# A nanobody against a ubiquitin-like protease domain

The starting design is a nanobody that lays its CDR3 loop along a strand of its target, a ubiquitin-like protease family profile domain-containing protein from Araneoidea spiders.

Target sequence: MRKFENGIVNLDISTESGTHWVCYYNDPQSDFVEYFDPFGEYKIKGISFSKPSIETYLKSSGKKIIYNTGFLQKFDSVKCGYFCMKYITERNKGNSPARVIYSFTQYPSDHNENSVLNK

Starting nanobody: QVQLQESGGGLVQAGGSLRLSCAASGTISRFNLMGWYRQAPGKERELVAGITGGGRANYADSVKGRFTISRDNAKNTVYLQMNSLKPEDTAVYYCAVFPPMADLDDPSDFYWGQGTQVTVSS

Co-folded model of the target and the binder:
């Protein structure tokens, strides 16, 4: 049986913020691999929000890469790690990527900030 | 569905300015990732600037300091202010709006405008 691969990755943004966390999720029984960024910034290719090494890792899977594009976390919130943990936790419970993504409002909200603190 | 209407393109002398607008309508969140791309003849379409629903902007290195992306979420409209234009900026400029969840390998999931021509003469 293949092991699930998931992880939380610190994006090193050396010029401004101290820490921003994103996560990936690779269910061996699915035909895709997932990238979750609470700020929804993966798709802006050539603009330096994501580490090149995480893009290379995701592409090396040979699977489709799916990702969220919604800005879910409040601008000055420091809960990106909690957002990532919530995503992974809900996926581990068996909820689909769509169910997890659409459980958030597709804009920053108190609902989203509070939902990542609940188990 | 989603409709994108670009405007503001045209002919301008080098050193001049233009402001592009893109109004999005239809079944799309007003806080989705939006961006501007451009394509010069014989070249690949390239990202120029992107802006999140929260207003965080990023730029291609070639336009940093000269271009500013902004948005008005109430109007679901994104703008690109282009200053200090150079002949190398000549291209068709396309607005893009991204669905909340997308497949990187299927660009048909993105919503594109028809494009607006920007021509910078020396």
């Amino acid at each position: 049986m293949r092991k699930f691969e998931n992880g939380i990755v610190n994006l090193d943004i050396s010029t401004e913020s101290g820490t921003h966390w994103v996560c990936y999720y690779n269910d061996p029984q699915s035909d895709f691999v997932e990238y979750f960024d609470p700020f929804g910034e993966y798709k802006i290719k050539g603009i330096s929000f994501s580490k090149p090494s995480i893009e290379t890792y995701l592409k090396s899977s040979g699977k489709k890469i799916i990702y969220n594009t919604g800005f879910l976390q409040k601008f000055d919130s420091v809960k990106c790690g909690y957002f990532c943990m919530k995503y992974i936790t809900e996926r581990n419970k068996g909820n689909s990527p769509a169910r997890v993504i659409y459980s958030f409002t597709q804009y920053p909200s108190d609902h989203n900030e509070n939902s990542v603190l609940n188990k | 569905q989603v409709q994108l209407q670009e405007s503001g393109g045209g002919l301008v002398q080098a050193g001049g300015s233009l402001r592009l607008s893109c109004a999005a309508s239809g079944t799309i969140s007003r806080f989705n990732l939006m961006g501007w791309y451009r394509q010069a003849p014989g070249k690949e379409r390239e990202l120029v600037a992107g802006i999140t629903g929260g207003g965080r902007a990023n730029y291609a290195d070639s336009v940093k300091g000269r271009f500013t992306i902004s948005r008005d979420n109430a109007k679901n409209t994104v703008y690109l202010q282009m200053n200090s234009l150079k002949p190398e900026d000549t291209a068709v400029y396309y607005c893009a709006v991204f669905p909340p969840m997308a497949d990187l390998d299927d660009p048909s999931d993105f919503y594109w405008g028809q494009g607006t021509q920007v021509t910078v003469s020396s």

All structures and binding effects here are computed, with no experimental measurements behind them. Numbering is sequential along each chain and follows no antibody scheme.

In CDR3, Pro100, Ala102 and Leu104 form backbone hydrogen bonds with target Thr69, Tyr67 and Ile65, respectively. CDR2 lies against target Glu41, Ile47 and Phe49, with binder Arg56 forming a salt bridge to the glutamate. CDR1 reaches the target loop from Gln106 to Pro108. Each candidate is built on the baseline, the best design so far, and every substitution is in the nanobody.

## The binding loops and the target strand

The first candidate changes Ala102 to Phe, and the modelled interface deteriorates. Alanine rests against target Tyr67 where the two backbones pair, whereas the variant cannot be placed reliably. An aromatic ring may be too bulky for this spot.

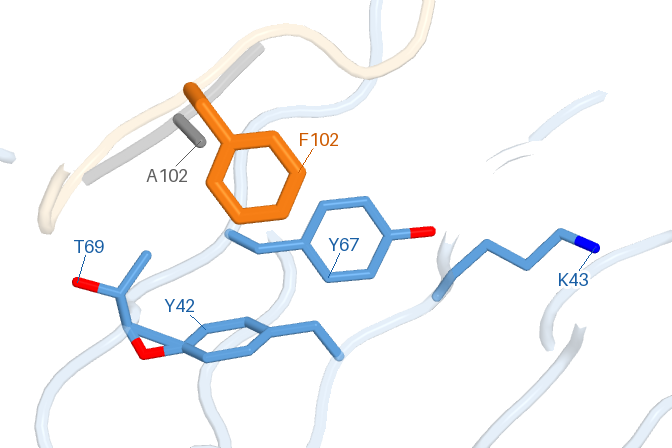
Ala102 to Phe near target Tyr67 and Thr69, with the old side chain gray, the new one orange and target residues blue. These views use one predicted model apiece and draw its polar contacts as dashes; the text follows the consensus of the predictions, so the two can differ.

Next come Leu33 to Met, Gly53 to Leu and Asn58 to Trp, which together worsen the modelled interface. In the baseline, Leu33 contacts target Ile44 and Thr69, Gly53 grazes Phe71, and Asn58 meets Ile47 and Phe49. The variant's position is uncertain, and no single substitution can take the blame.

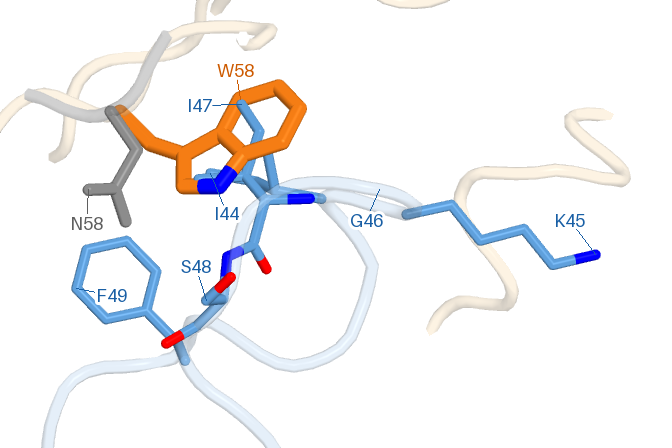
Asn58 to Trp, overlaid on the baseline pose beside target Ile44, Ile47 and Phe49.

With Leu33 to Trp, Pro100 to Leu and Leu104 to Val, the modelled interface also deteriorates. Besides pairing with the strand, Pro100 normally touches target Tyr102 and Gln106, while Leu104 touches Lys43 and Tyr67. Reshaping these side chains and enlarging Leu33 could disturb the fit, but no dependable structure shows how.

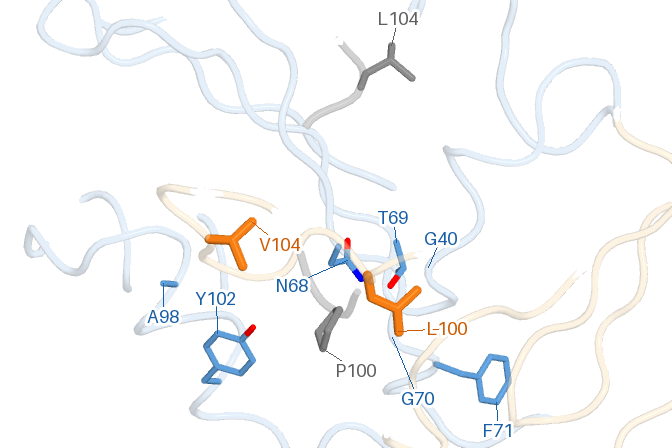
Pro100 to Leu and Leu104 to Val, overlaid on the baseline pose with target Thr69, Ala98 and Tyr102.

Changing Leu33 to Asp alone degrades the modelled interface and leaves the pose unclear. Leucine offers a nonpolar surface to target Ile44 and Thr69. Aspartate is shorter and charged, and stripping away its water beside an isoleucine is probably costly.

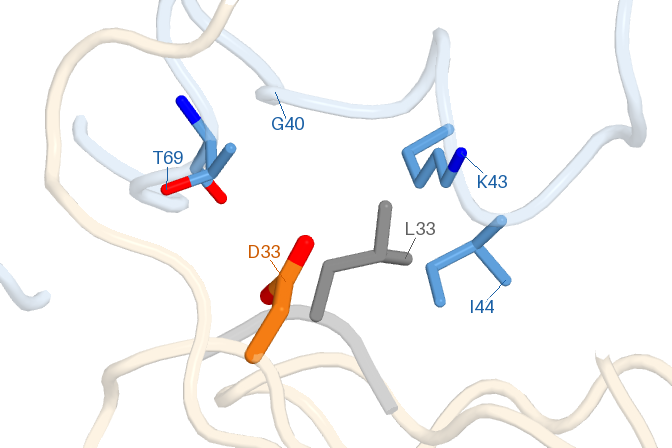
Leu33 to Asp beside target Ile44 and Thr69.

## The edges of CDR3 and the neighboring loops

Substituting Phe110 to His makes the modelled interface deteriorate. The phenylalanine has no consistent target partner and the variant has no reliable placement, so contacts do not explain the result.

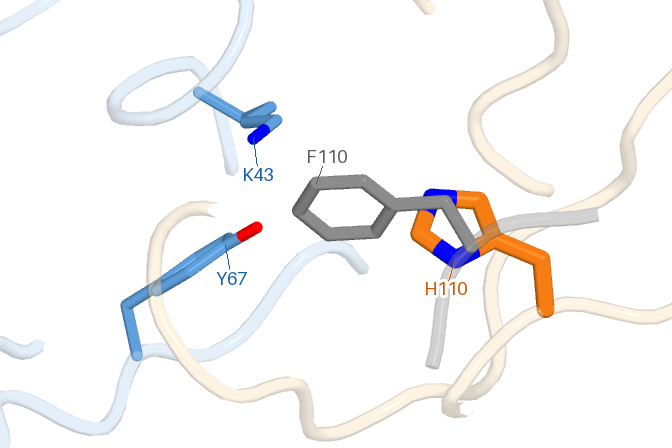
Phe110 to His, shown with target Lys43 and Tyr67.

The next candidate takes Asp105 to Leu, and the modelled interface deteriorates sharply. This aspartate also lacks a regular target contact, yet replacing it leaves the pose uncertain. Its charge might complement nearby target lysines or help the loop hold its shape.

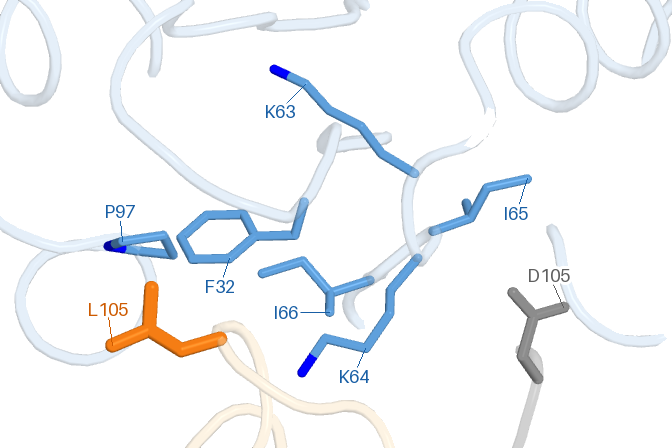
Asp105 to Leu, overlaid on the baseline pose near target Lys63, Lys64 and Ile66.

Combining Ser29 to Leu, Thr52 to Arg and Tyr59 to Leu gives a poorer modelled interface. The original residues touch target Gln106, Glu41 and, faintly, Ile47. Arginine near a glutamate could form a salt bridge, but the new contacts cannot be established, nor the three effects separated. The starting design remains the baseline.

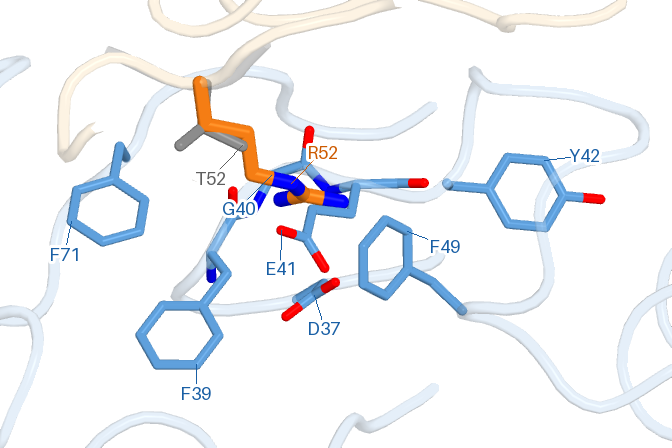
Thr52 to Arg, overlaid on the baseline pose near target Phe39, Glu41 and Phe49.

## CDR3 beside the target helix

Met101 to Trp leaves the modelled interface about as good as before. Methionine lies against target Pro97, Ala98 and Ile101. Tryptophan gives up Ala98 but extends to Glu34, Ile66, Tyr67 and Asn68. The wider reach brings no clear predicted benefit, so methionine stays.

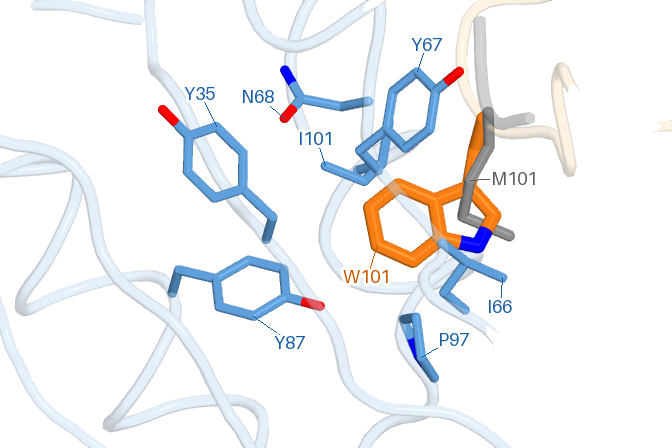
Met101 to Trp among target Ile66, Tyr67, Asn68, Pro97 and Ile101.

When Gly54 to Arg, Pro100 to Val and Asp109 to Gly arrive together, the modelled interface neither improves nor deteriorates appreciably. Valine preserves proline's hydrogen bonds to target Thr69, while Arg54 and Gly109 find no lasting partner. The nanobody shifts: its Phe110 gains target Tyr67 and Thr69, but its Leu33 loses Ile44 and Thr69, and its Phe31 loses Tyr107. This candidate is set aside.

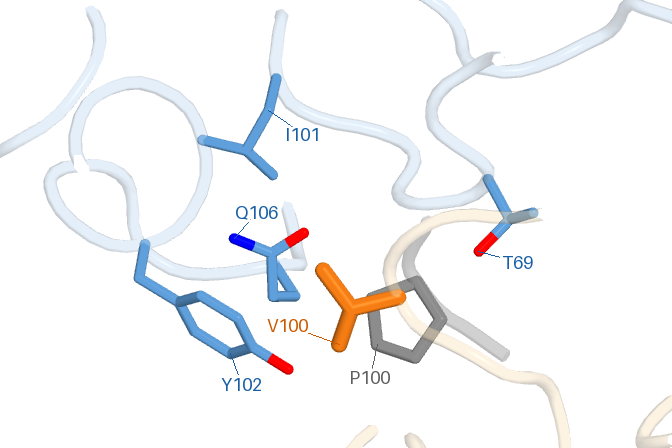
Pro100 to Val beside target Thr69, Tyr102 and Gln106.

## CDR2 and the target loops

On its own, Gly54 to Arg improves the modelled interface. Glycine only brushes target Phe71, whereas arginine lies against Phe39, Phe71 and Phe75 and forms a salt bridge with Glu41. Its long chain and flat, positive tip seem suited to an acid surrounded by aromatic rings. Elsewhere, binder Asp103 trades packing against target Lys64 for a salt bridge with it. Arg54 joins the baseline.

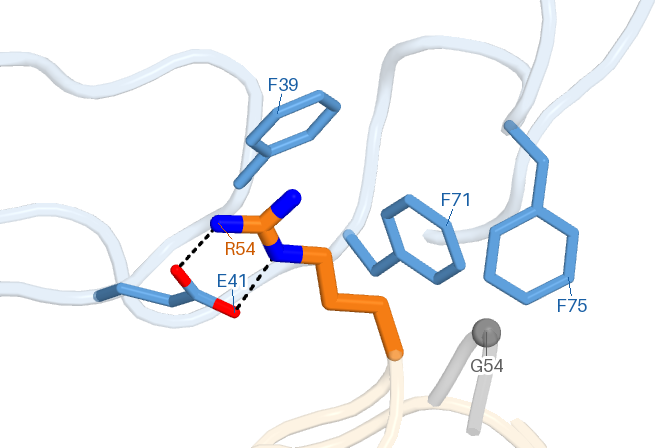
Gly54 to Arg among target Phe39, Glu41, Phe71 and Phe75.

One position earlier, Gly53 to Arg causes the modelled interface to deteriorate. Contact with target Phe71 grows and CDR1 gains hydrogen bonds, but binder Met101 loses target Pro97, and binder Leu104 loses its backbone bond to Ile65. Those CDR3 losses may outweigh the gains, and glycine is retained.

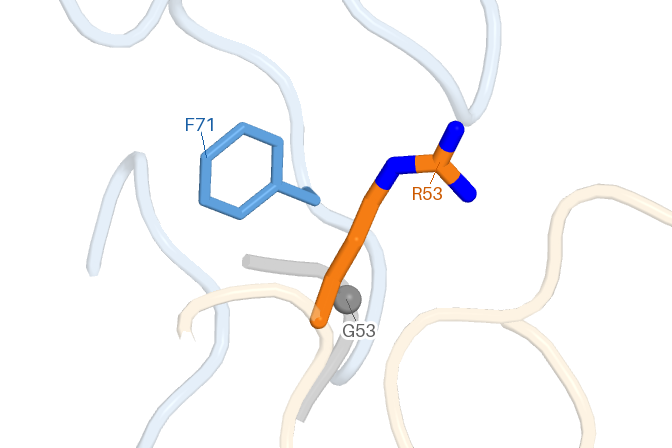
Gly53 to Arg beside target Phe71.

The modelled interface improves with Tyr59 to Phe. Either ring only skims target Ile47, so direct contact does not explain why removing the hydroxyl helps. The effect may be indirect: binder Asp105 gains a salt bridge to target Lys45, while binder Asp103 loses its bridge to Lys64. Phe59 is carried forward.

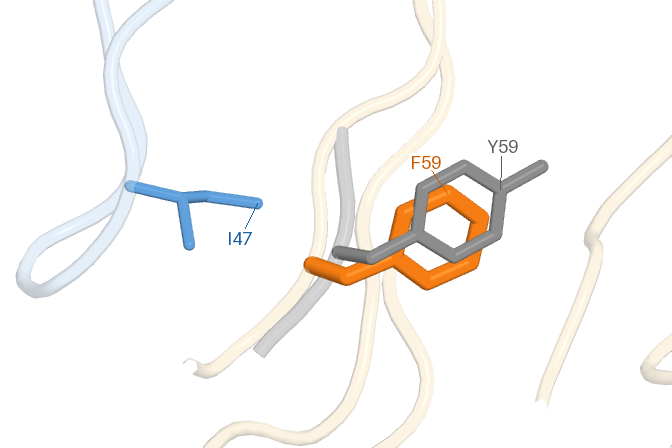
Tyr59 to Phe beside target Ile47.

## Across the CDR2 and CDR3 surfaces

A candidate bearing Asn58 to Val, Ala102 to Val and Asp103 to Leu improves the modelled interface. Val58 gives up a hydrogen bond to the backbone of target Ser48 but adds Ile44 to its contacts with Ile47 and Phe49. Val102 keeps the backbone bond to target Tyr67 and also touches Thr69. Leu103 reaches target Phe32 and Lys64 as well as Ile66, the aspartate's partner. Better nonpolar packing is a plausible cause, though the credit belongs to the group. All three enter the baseline.

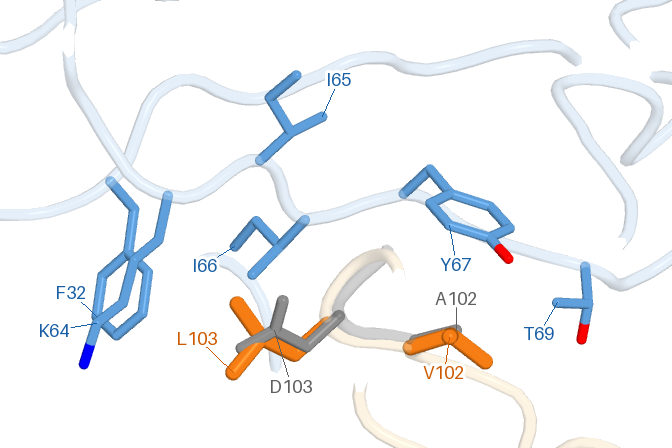
Ala102 to Val and Asp103 to Leu along target Phe32, Lys64, Ile66, Tyr67 and Thr69.

Reverting Arg54 to Gly makes little difference to the modelled interface. This position loses its salt bridge to target Glu41 and most of its aromatic contact, while binder Phe31 picks up target Phe75. Arginine stays, but its earlier benefit appears to depend on the rest of the design.

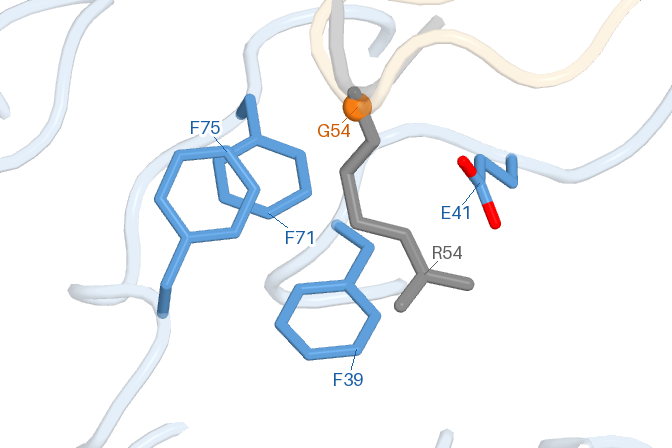
Arg54 to Gly near target Phe39, Glu41, Phe71 and Phe75.

With Asp109 to Ser, the modelled interface holds steady. Neither side chain engages the target consistently, which fits the lack of effect, and the baseline keeps aspartate.

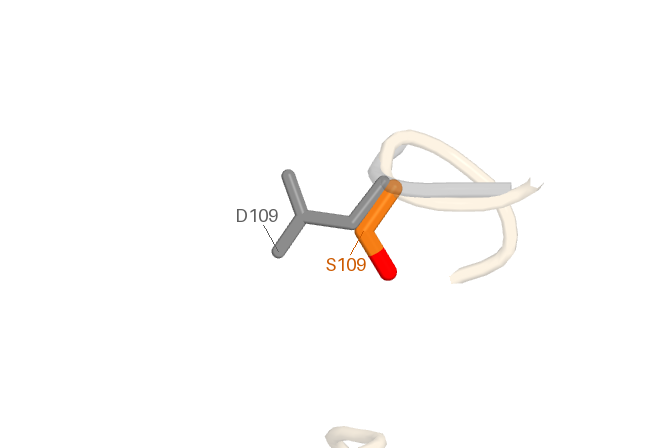
Asp109 to Ser, with no target residue close enough to draw.

## The whole interface

The best design carries Gly54 to Arg, Asn58 to Val, Tyr59 to Phe, Ala102 to Val and Asp103 to Leu. Its modelled interface is greatly improved over the start and is predicted with confidence.

Final nanobody: QVQLQESGGGLVQAGGSLRLSCAASGTISRFNLMGWYRQAPGKERELVAGITGRGRAVFADSVKGRFTISRDNAKNTVYLQMNSLKPEDTAVYYCAVFPPMVLLDDPSDFYWGQGTQVTVSS

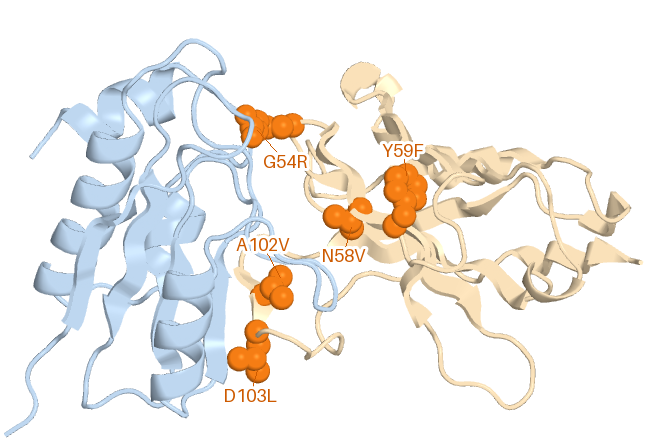
The final complex, with the target pale blue, the nanobody pale orange and the substituted side chains as orange spheres.

The predictions favor a CDR3 whose backbone at positions 100, 102 and 104 pairs with target Thr69, Tyr67 and Ile65. Nonpolar binder side chains surround that pairing: Met101 against the helix, a compact residue at 102, and leucines at 103 and 104. Binder Leu33, Leu47 and Val58 cover the hydrophobic patch around target Ile44, and phenylalanine is preferred to tyrosine at 59. Target Glu41 is met by polar or positive partners in binder Thr52, Arg56 and Arg54, although the last appears dispensable in the final design.

The same predictions argue against aspartate at binder position 33, arginine at 53 and phenylalanine at 102. They also disfavor histidine at 110 and especially leucine at 105, two positions that matter despite having no regular target contact in the starting design.